A phenylalanine on a loop marks this site on a PAC domain-containing protein from Candidatus Nealsonbacteria. The starting design, a 63-residue helical minibinder, lays its first two helices around that ring. Every structure and outcome below is computed, and none has experimental confirmation.

Target: MEARNSQKIIIQQLSEDLEDLESYIKDLWQFLPLPTCYVNPFQIVLDANSALEEFFGWRVSELIGEKMEKLFIEKNQAQKIYQKILKTGRITNQESKVLTKANQEKFVNISATTRRGNKGSIIGYYLAFSDVSEFKKLQAGLEKMVEERTKELQKKVQELEKLNKLATGRELKMVELKKEIVRLKIELEKTRL

Starting design: MDFREAFRREMEDLERSLRYAPNKEGRDAARKIIRNMFEAASKNDPEDAEYAREVYRKFQRLL

Here is the predicted structure of the unmutated complex.
């Protein structure tokens, strides 16, 4: 009688502790400002946090059960990322283009890691998406400015080289003329006498 | 990856989830997950697809 009651109390306390831990983990998952989702080994979305909902515009209820490729502009890119995760167990700074519910293209860096079971088998994957669209715009603008300035500098170098060749040619001719003047002066002195 | 063990484990996890939260929303999510898992299985080879169908039949009464 008392042993069974003590056992029931312990089981109830363990159940409450598990519920508290699950709530804590759920709150942390939803709090994280980094768009993140959890995907099973078949590339099917099983969960997403609030940041991912805000970034992509999909409700988590709309994403659960969908193929991970739904988030990507190029379907083969999702498969390439998956194969990389399988091979290395972890990726960071994988650039990709993704598509929101509103059909907006966004540039992201993807980080991913495998989740492994107690036997070491892969049971899922976490993917995190970092928006780098503003960085990509600045990078493209800078590259264009560098290209334009390089062309301007190349034209200026070409003009300076042309001017330098002309100046060098005048200096060499002047040296030749001075030598000829000296030679002629010497010849003239020999004929006098 | 061992396809059959991974597929079986996912179906067991799904069954457990439905037993703890047996509502329409959970059943609709489960149907979508299963449908897309079958599509993935059909792209592997015919034996994996047949195995997936056998596992689904045992699970079907929960839906």
């Amino acid at each position: 009688m008392e042993a069974r009651n003590s056992q029931k109390i312990i089981i109830q306390q363990l159940s409450e502790d598990l519920e508290d831990l699950e709530s804590y983990i759920k709150d942390l998952w939803q709090f994280l400002p980094l768009p993140t989702c959890y995907v099973n080994p078949f590339q099917i979305v099983l969960d997403a946090n609030s940041a991912l909902e805000e970034f992509f515009g999909w409700r988590v209820s709309e994403l659960i059960g969908e193929k991970m490729e739904k988030l990507f502009i190029e379907k083969n890119q999702a498969q390439k990322i998956y194969q990389k995760i399988l091979k290395t167990g972890r990726i960071t700074n994988q650039e990709s283009k993704v598509l929101t519910k509103a059909n907006q293209e966004k540039f992201v860096n993807i980080s991913a890691t495998t989740r492994r079971g107690n036997k070491g088998s892969i049971i899922g994957y976490y993917l995190a998406f970092s928006d780098v669209s503003e960085f990509k715009k600045l990078q493209a603008g800078l590259e264009k400015m560098v290209e334009e300035r390089t062309k301007e500098l190349q034209k200026k170098v070409q003009e300076l080289e042309k001017l330098n060749k002309l100046a060098t040619g005048r200096e060499l001719k002047m040296v030749e003329l001075k030598k000829e003047i000296v030679r002629l002066k010497i010849e003239l002195e020999k004929t006098r006498l | 990856m061992d396809f059959r063990e991974a597929f079986r484990r996912e179906m067991e996890d799904l069954e457990r989830s439905l037993r703890y939260a047996p509502n329409k929303e959970g059943r609709d999510a489960a149907r979508k997950i299963i449908r897309n898992m079958f599509e993935a299985a059909s792209k592997n080879d015919p034996e994996d697809a047949e195995y997936a169908r056998e596992v689904y039949r045992k699970f079907q009464r929960l839906l």

The ring is the target's Phe42, met by the binder's Phe3, Ala6, Phe7, Glu10 and Met37. Helix 2 also runs along the target's Gly65, Glu66 and Lys67. Edits are always to the binder, and each variant is built on and compared with the best design so far, the template.

Met1→Leu + Lys32→Arg + Met37→Phe is predicted to destabilize the complex greatly. Leu1 and Phe37 keep their predecessors' partners. Arg32 retains the salt bridge to the target's Glu66 but trades a backbone hydrogen bond at Glu62 for one at Ser61. Such small changes do not explain the loss.

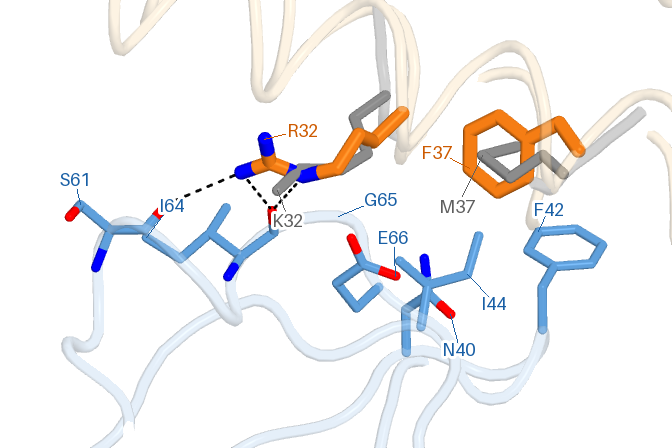
Lys32→Arg and Met37→Phe near the target's Phe42, Ser61 and Glu66, with old side chains gray, new ones orange and target residues blue. Dashes in these pictures mark polar contacts in a single prediction; the text counts only contacts that most of the models share.

Phe3→Tyr + Glu10→Gln + Asp48→Leu is a better predicted binder and becomes the template. Tyr3 stays against the target's Phe42, and its added hydroxyl allows a hydrogen bond to Tyr82. Gln10 still bonds to the target's Asn40 but leaves Pro41 and Phe42 for Leu46, while Leu48 grazes Phe42. Shedding two carboxylates near a hydrophobic patch may help, though no edit is isolated.

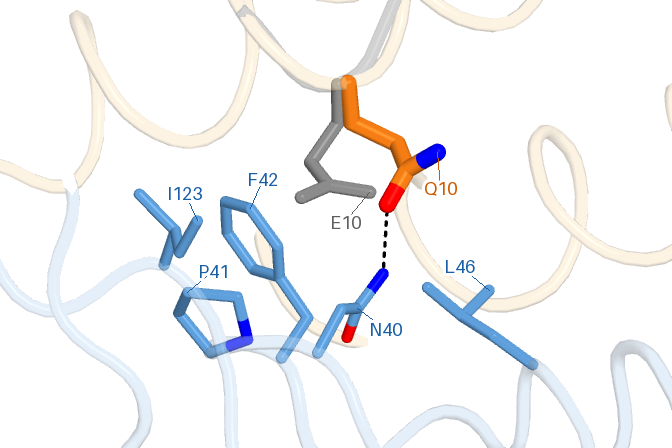
Glu10→Gln beside the target's Asn40, Pro41, Phe42 and Leu46.

Ala6→Val + Glu39→Leu makes a much poorer predicted binder. Leu39 cannot replace the glutamate's salt bridge to the target's Lys67. Val6 meets the target's Pro41 and Phe42 as alanine did, but Tyr3 loses its hydrogen bond, perhaps because the branched side chain nudges helix 1.

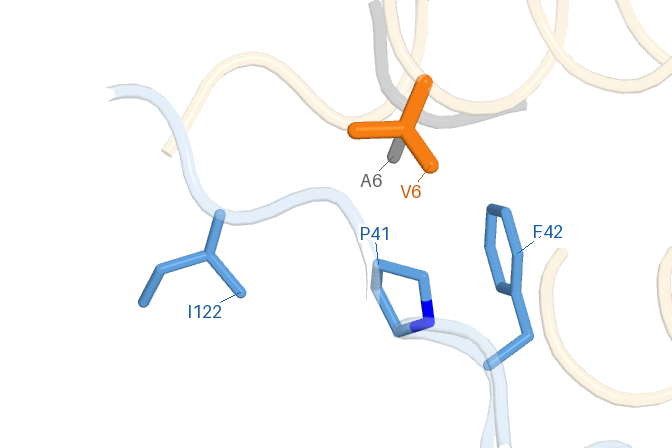
Ala6→Val beside the target's Pro41, Phe42 and Ile122.

With Ala6→Gly + Ile33→Met + Met37→Ile, predicted stability falls sharply, and the binder cannot be placed reliably. Ala6 and Met37 had flanked the target's Phe42, and Ile33 had covered Ile44, Leu46 and Gly65. Reshaping both helices' hydrophobic faces may spoil the fit.

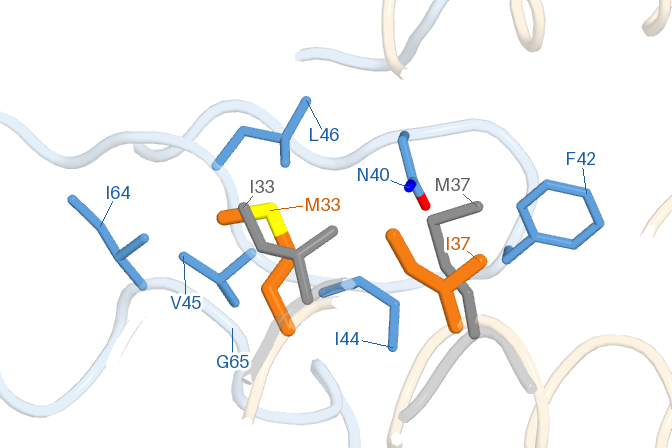
Ile33→Met and Met37→Ile near the target's Phe42, Ile44 and Leu46.

Ala40→Met + Gln60→Ala is predicted to stabilize the complex, and both edits enter the template. Where Ala40 only brushed the target's Phe42, the long, flexible methionine lies against Phe42, Gln43 and Lys67. Position 60 stays clear of the target, so Met40 is the likelier contributor.

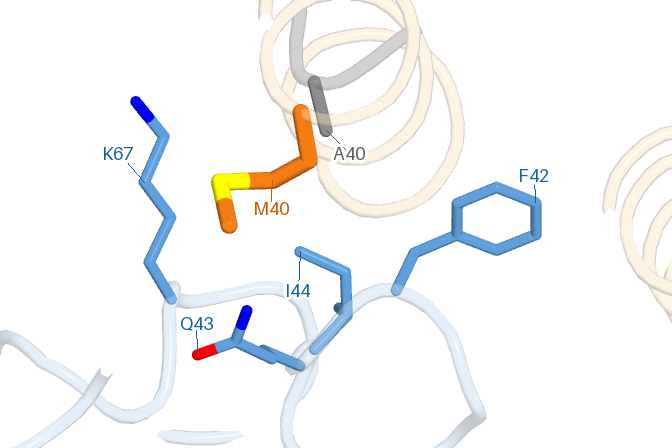
Ala40→Met among the target's Phe42, Gln43 and Lys67.

Met1→Val + Gln10→Ile + Lys32→Leu strongly destabilizes the modelled complex, leaving its arrangement uncertain. These nonpolar side chains cannot supply Gln10's hydrogen bond to the target's Asn40, or Lys32's salt bridge to Glu66 and bonds to the neighbouring backbone.

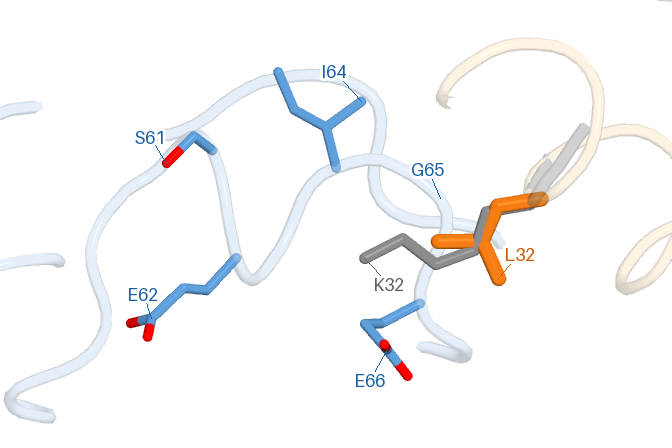
Lys32→Leu, with the variant laid onto the template's pose, near the target's Glu62, Ile64 and Glu66.

Tyr3→Leu + Phe7→Ser + Gln10→Asn is a far poorer predicted binder. Leu3 leaves the target's Phe42 and cannot hydrogen-bond to Tyr82, while Ser7 offers Phe42 little surface. The shorter Asn10 bonds to the backbone of the target's Ile123 instead of Asn40. Ala6 also loses Phe42, suggesting that the enclosure around the ring opens.

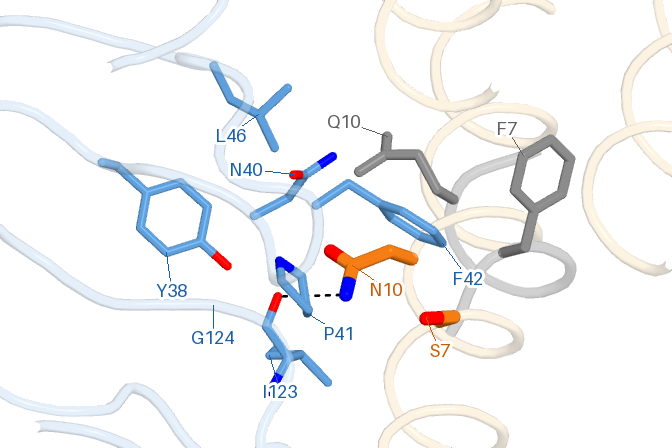
Gln10→Asn and Phe7→Ser near the target's Asn40, Phe42 and Ile123.

For Tyr3→Leu + Ala6→Ile + Lys32→Asn, the prediction is a large loss of stability, with no dependable binding geometry. The edits remove the hydroxyl that reached the target's Tyr82, add bulk beside Pro41 and take away the charge facing Glu66. Any of these could be responsible.

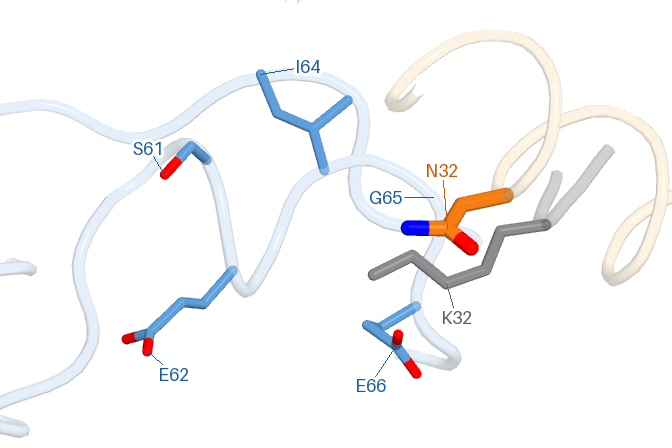
Lys32→Asn near the target's Glu62, Gly65 and Glu66.

Met1→Ala + Ala6→Val + Phe7→Tyr is predicted to destabilize the complex. Ala1 loses methionine's hold on the target's Pro41 and Ile122. Val6 and Tyr7 still touch Phe42, but the binder's Tyr3 parts from both Phe42 and Tyr82. Both variants with Val6 lose that hydrogen bond, which hints at crowding.

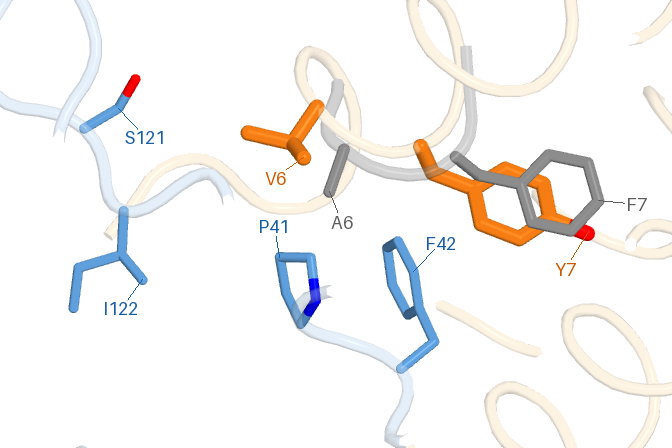
Ala6→Val and Phe7→Tyr beside the target's Pro41 and Phe42.

Ala21→Ser + Asp28→Arg + Asn44→Leu gives a better predicted binder, the new template. Leu44 brings a nonpolar side chain against the target's Phe42, where asparagine made no lasting contact. That plausibly outweighs Lys32's lost bond to the backbone of the target's Ile64. Ser21 and Arg28 do not engage the target, though indirect effects are possible.

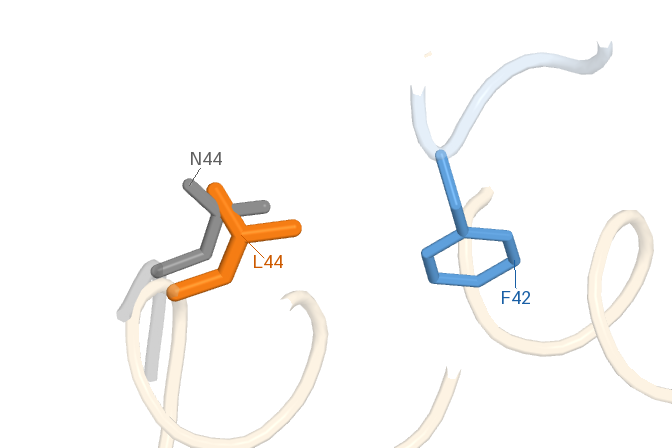
Asn44→Leu beside the target's Phe42.

Ala29→Leu + Lys32→Gln + Glu39→Gln heavily destabilizes the predicted complex, and the binder's position becomes unclear. Neutral amides cannot form the salt bridges to the target's Glu66 and Lys67. Leucine also adds bulk where alanine just reached the target's Ile64.

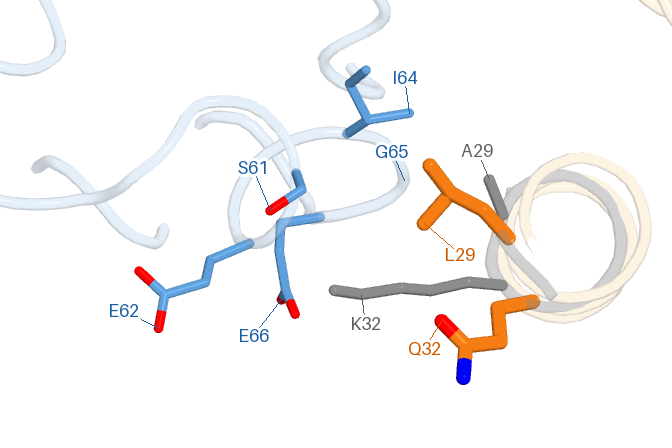
Lys32→Gln and Ala29→Leu, with the variant laid onto the template's pose, near the target's Ile64 and Glu66.

Met40→Glu + Tyr51→Glu + Leu63→Ala is a poorer predicted binder. Glu40 gains a salt bridge to the target's Lys67 but gives up Gln43 and puts a charge against Phe42, where methionine may fit better. The other edits lie off the interface and could affect the binder's fold.

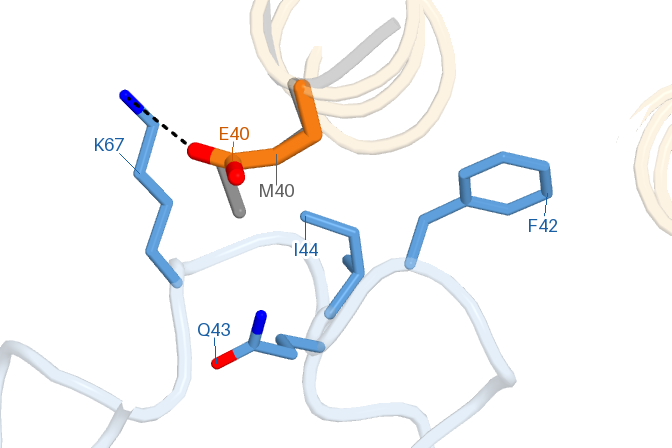
Met40→Glu among the target's Phe42, Gln43 and Lys67.

Under Gln10→Ile + Lys32→Arg + Ile33→Val, the modelled complex is much less stable. Ile10 touches the target's Asn40 without a hydrogen bond, and both it and the smaller Val33 lose Leu46. Arg32 again keeps the salt bridge but bonds to the target's backbone at Ser61 and Ile64 instead of Glu62, so charge alone may not suffice here.

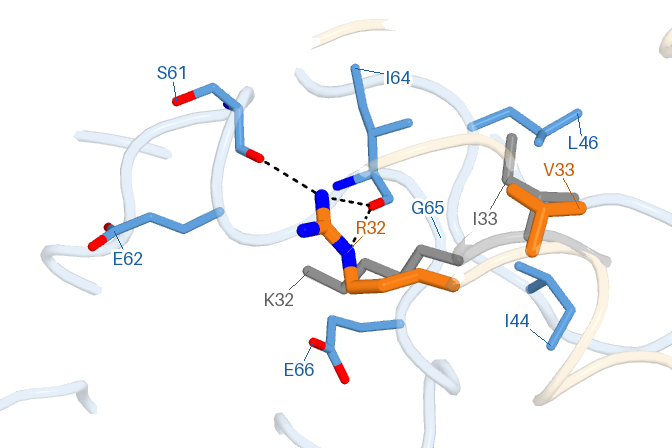
Lys32→Arg and Ile33→Val near the target's Leu46, Ser61, Glu62 and Glu66.

Ala6→Gly + Phe7→Trp + Ala41→Trp yields a far poorer predicted binder, with no trustworthy placement. All three positions border the target's Phe42. Two indole rings may overfill that space, while glycine removes a methyl contact and tends to loosen helices.

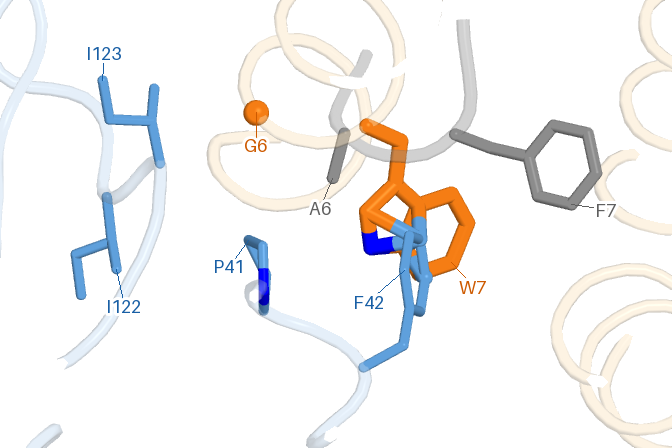
Ala6→Gly and Phe7→Trp near the target's Pro41 and Phe42.

Phe7→Ile + Ile33→Leu + Leu48→Val lowers predicted stability. Ile7 still meets the target's Phe42, but without an aromatic face, and Val48 skims it as leucine did. Leu33 keeps the target's Leu46 and Gly65 but loses Ile44, suggesting that shape matters as well as hydrophobicity.

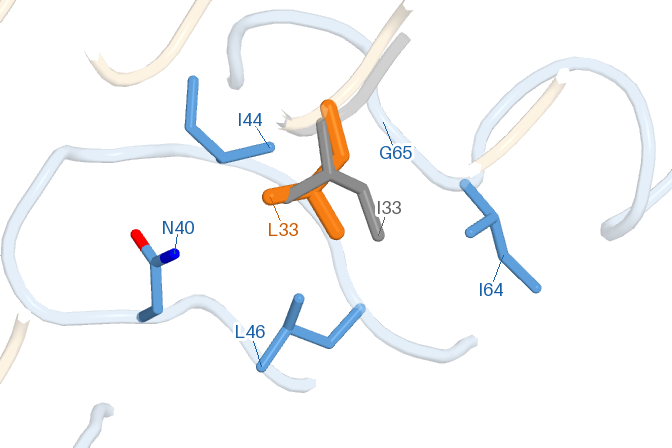
Ile33→Leu beside the target's Ile44, Leu46 and Gly65.

Arg9→Lys + Lys32→Met is predicted to destabilize the complex severely. Lys9 loses arginine's contact with the target's Ile123. Met32 keeps only Gly65, lacking the amino group that bound Glu66 and the Glu62 backbone. The binder shifts, and its Met1, Tyr3 and Gln10 lose contacts too, as though an anchor has slipped.

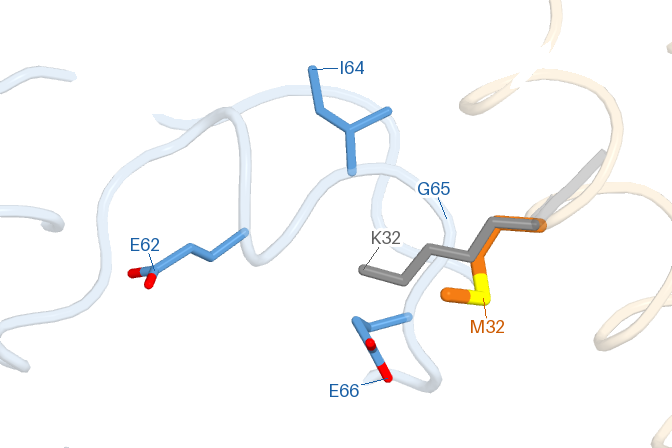
Lys32→Met near the target's Glu62, Gly65 and Glu66.

Asn36→Arg + Ala41→Leu makes a poorer predicted binder. Arg36 preserves the bond to the target's Gly65 backbone and adds a salt bridge to Glu66, while Leu41 meets Phe42 more fully. However, Tyr3 and Lys32 lose their hydrogen bonds to the target's Tyr82 and Glu62, so the added bulk may disturb the existing fit.

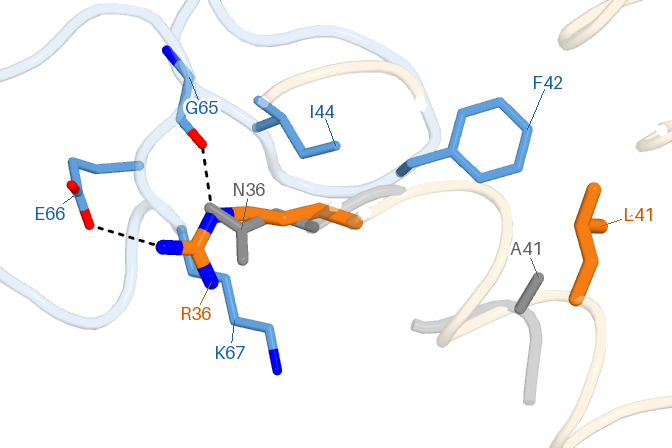
Asn36→Arg and Ala41→Leu near the target's Phe42, Gly65 and Glu66.

The best design, a far better predicted binder than the start and one with a confidently modelled interface, carries Phe3→Tyr + Glu10→Gln + Ala21→Ser + Asp28→Arg + Ala40→Met + Asn44→Leu + Asp48→Leu + Gln60→Ala.

Final design: MDYREAFRRQMEDLERSLRYSPNKEGRRAARKIIRNMFEMASKLDPELAEYAREVYRKFARLL

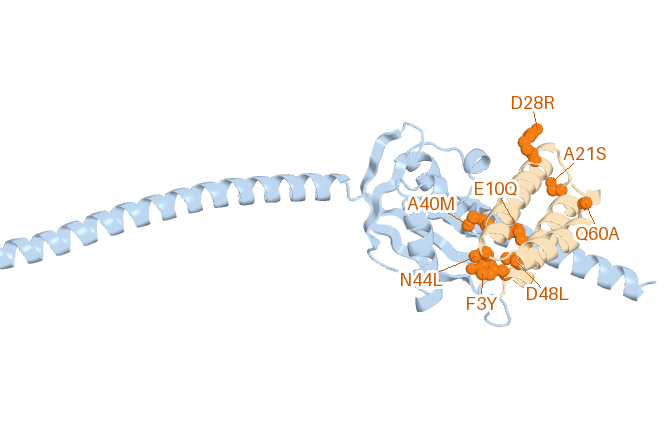
The final complex, with the target pale blue, the binder pale orange and side chains that differ from the start as orange spheres.

Because edits came in groups, preferences at single positions are inferences. The predictions favor enclosing the target's Phe42 with aromatic rings at binder positions 3 and 7, a small alanine at 6, methionines at 37 and 40, and leucine at 44. Ile33 suits the target's Ile44 and Leu46, while the long Met1 and Arg9 reach Ile122 and Ile123 respectively.

Around this core, they favor specific polar pairs, binder first: Tyr3 with Tyr82, Gln10 with Asn40, Asn36 with the Gly65 backbone, Glu39 with Lys67, and Lys32 with Glu66 and the Glu62 backbone. They disfavor replacing Lys32, even with arginine, changing the size of Ala6, neutralizing Glu39, enlarging Ala41, and adding salt bridges at the expense of established contacts.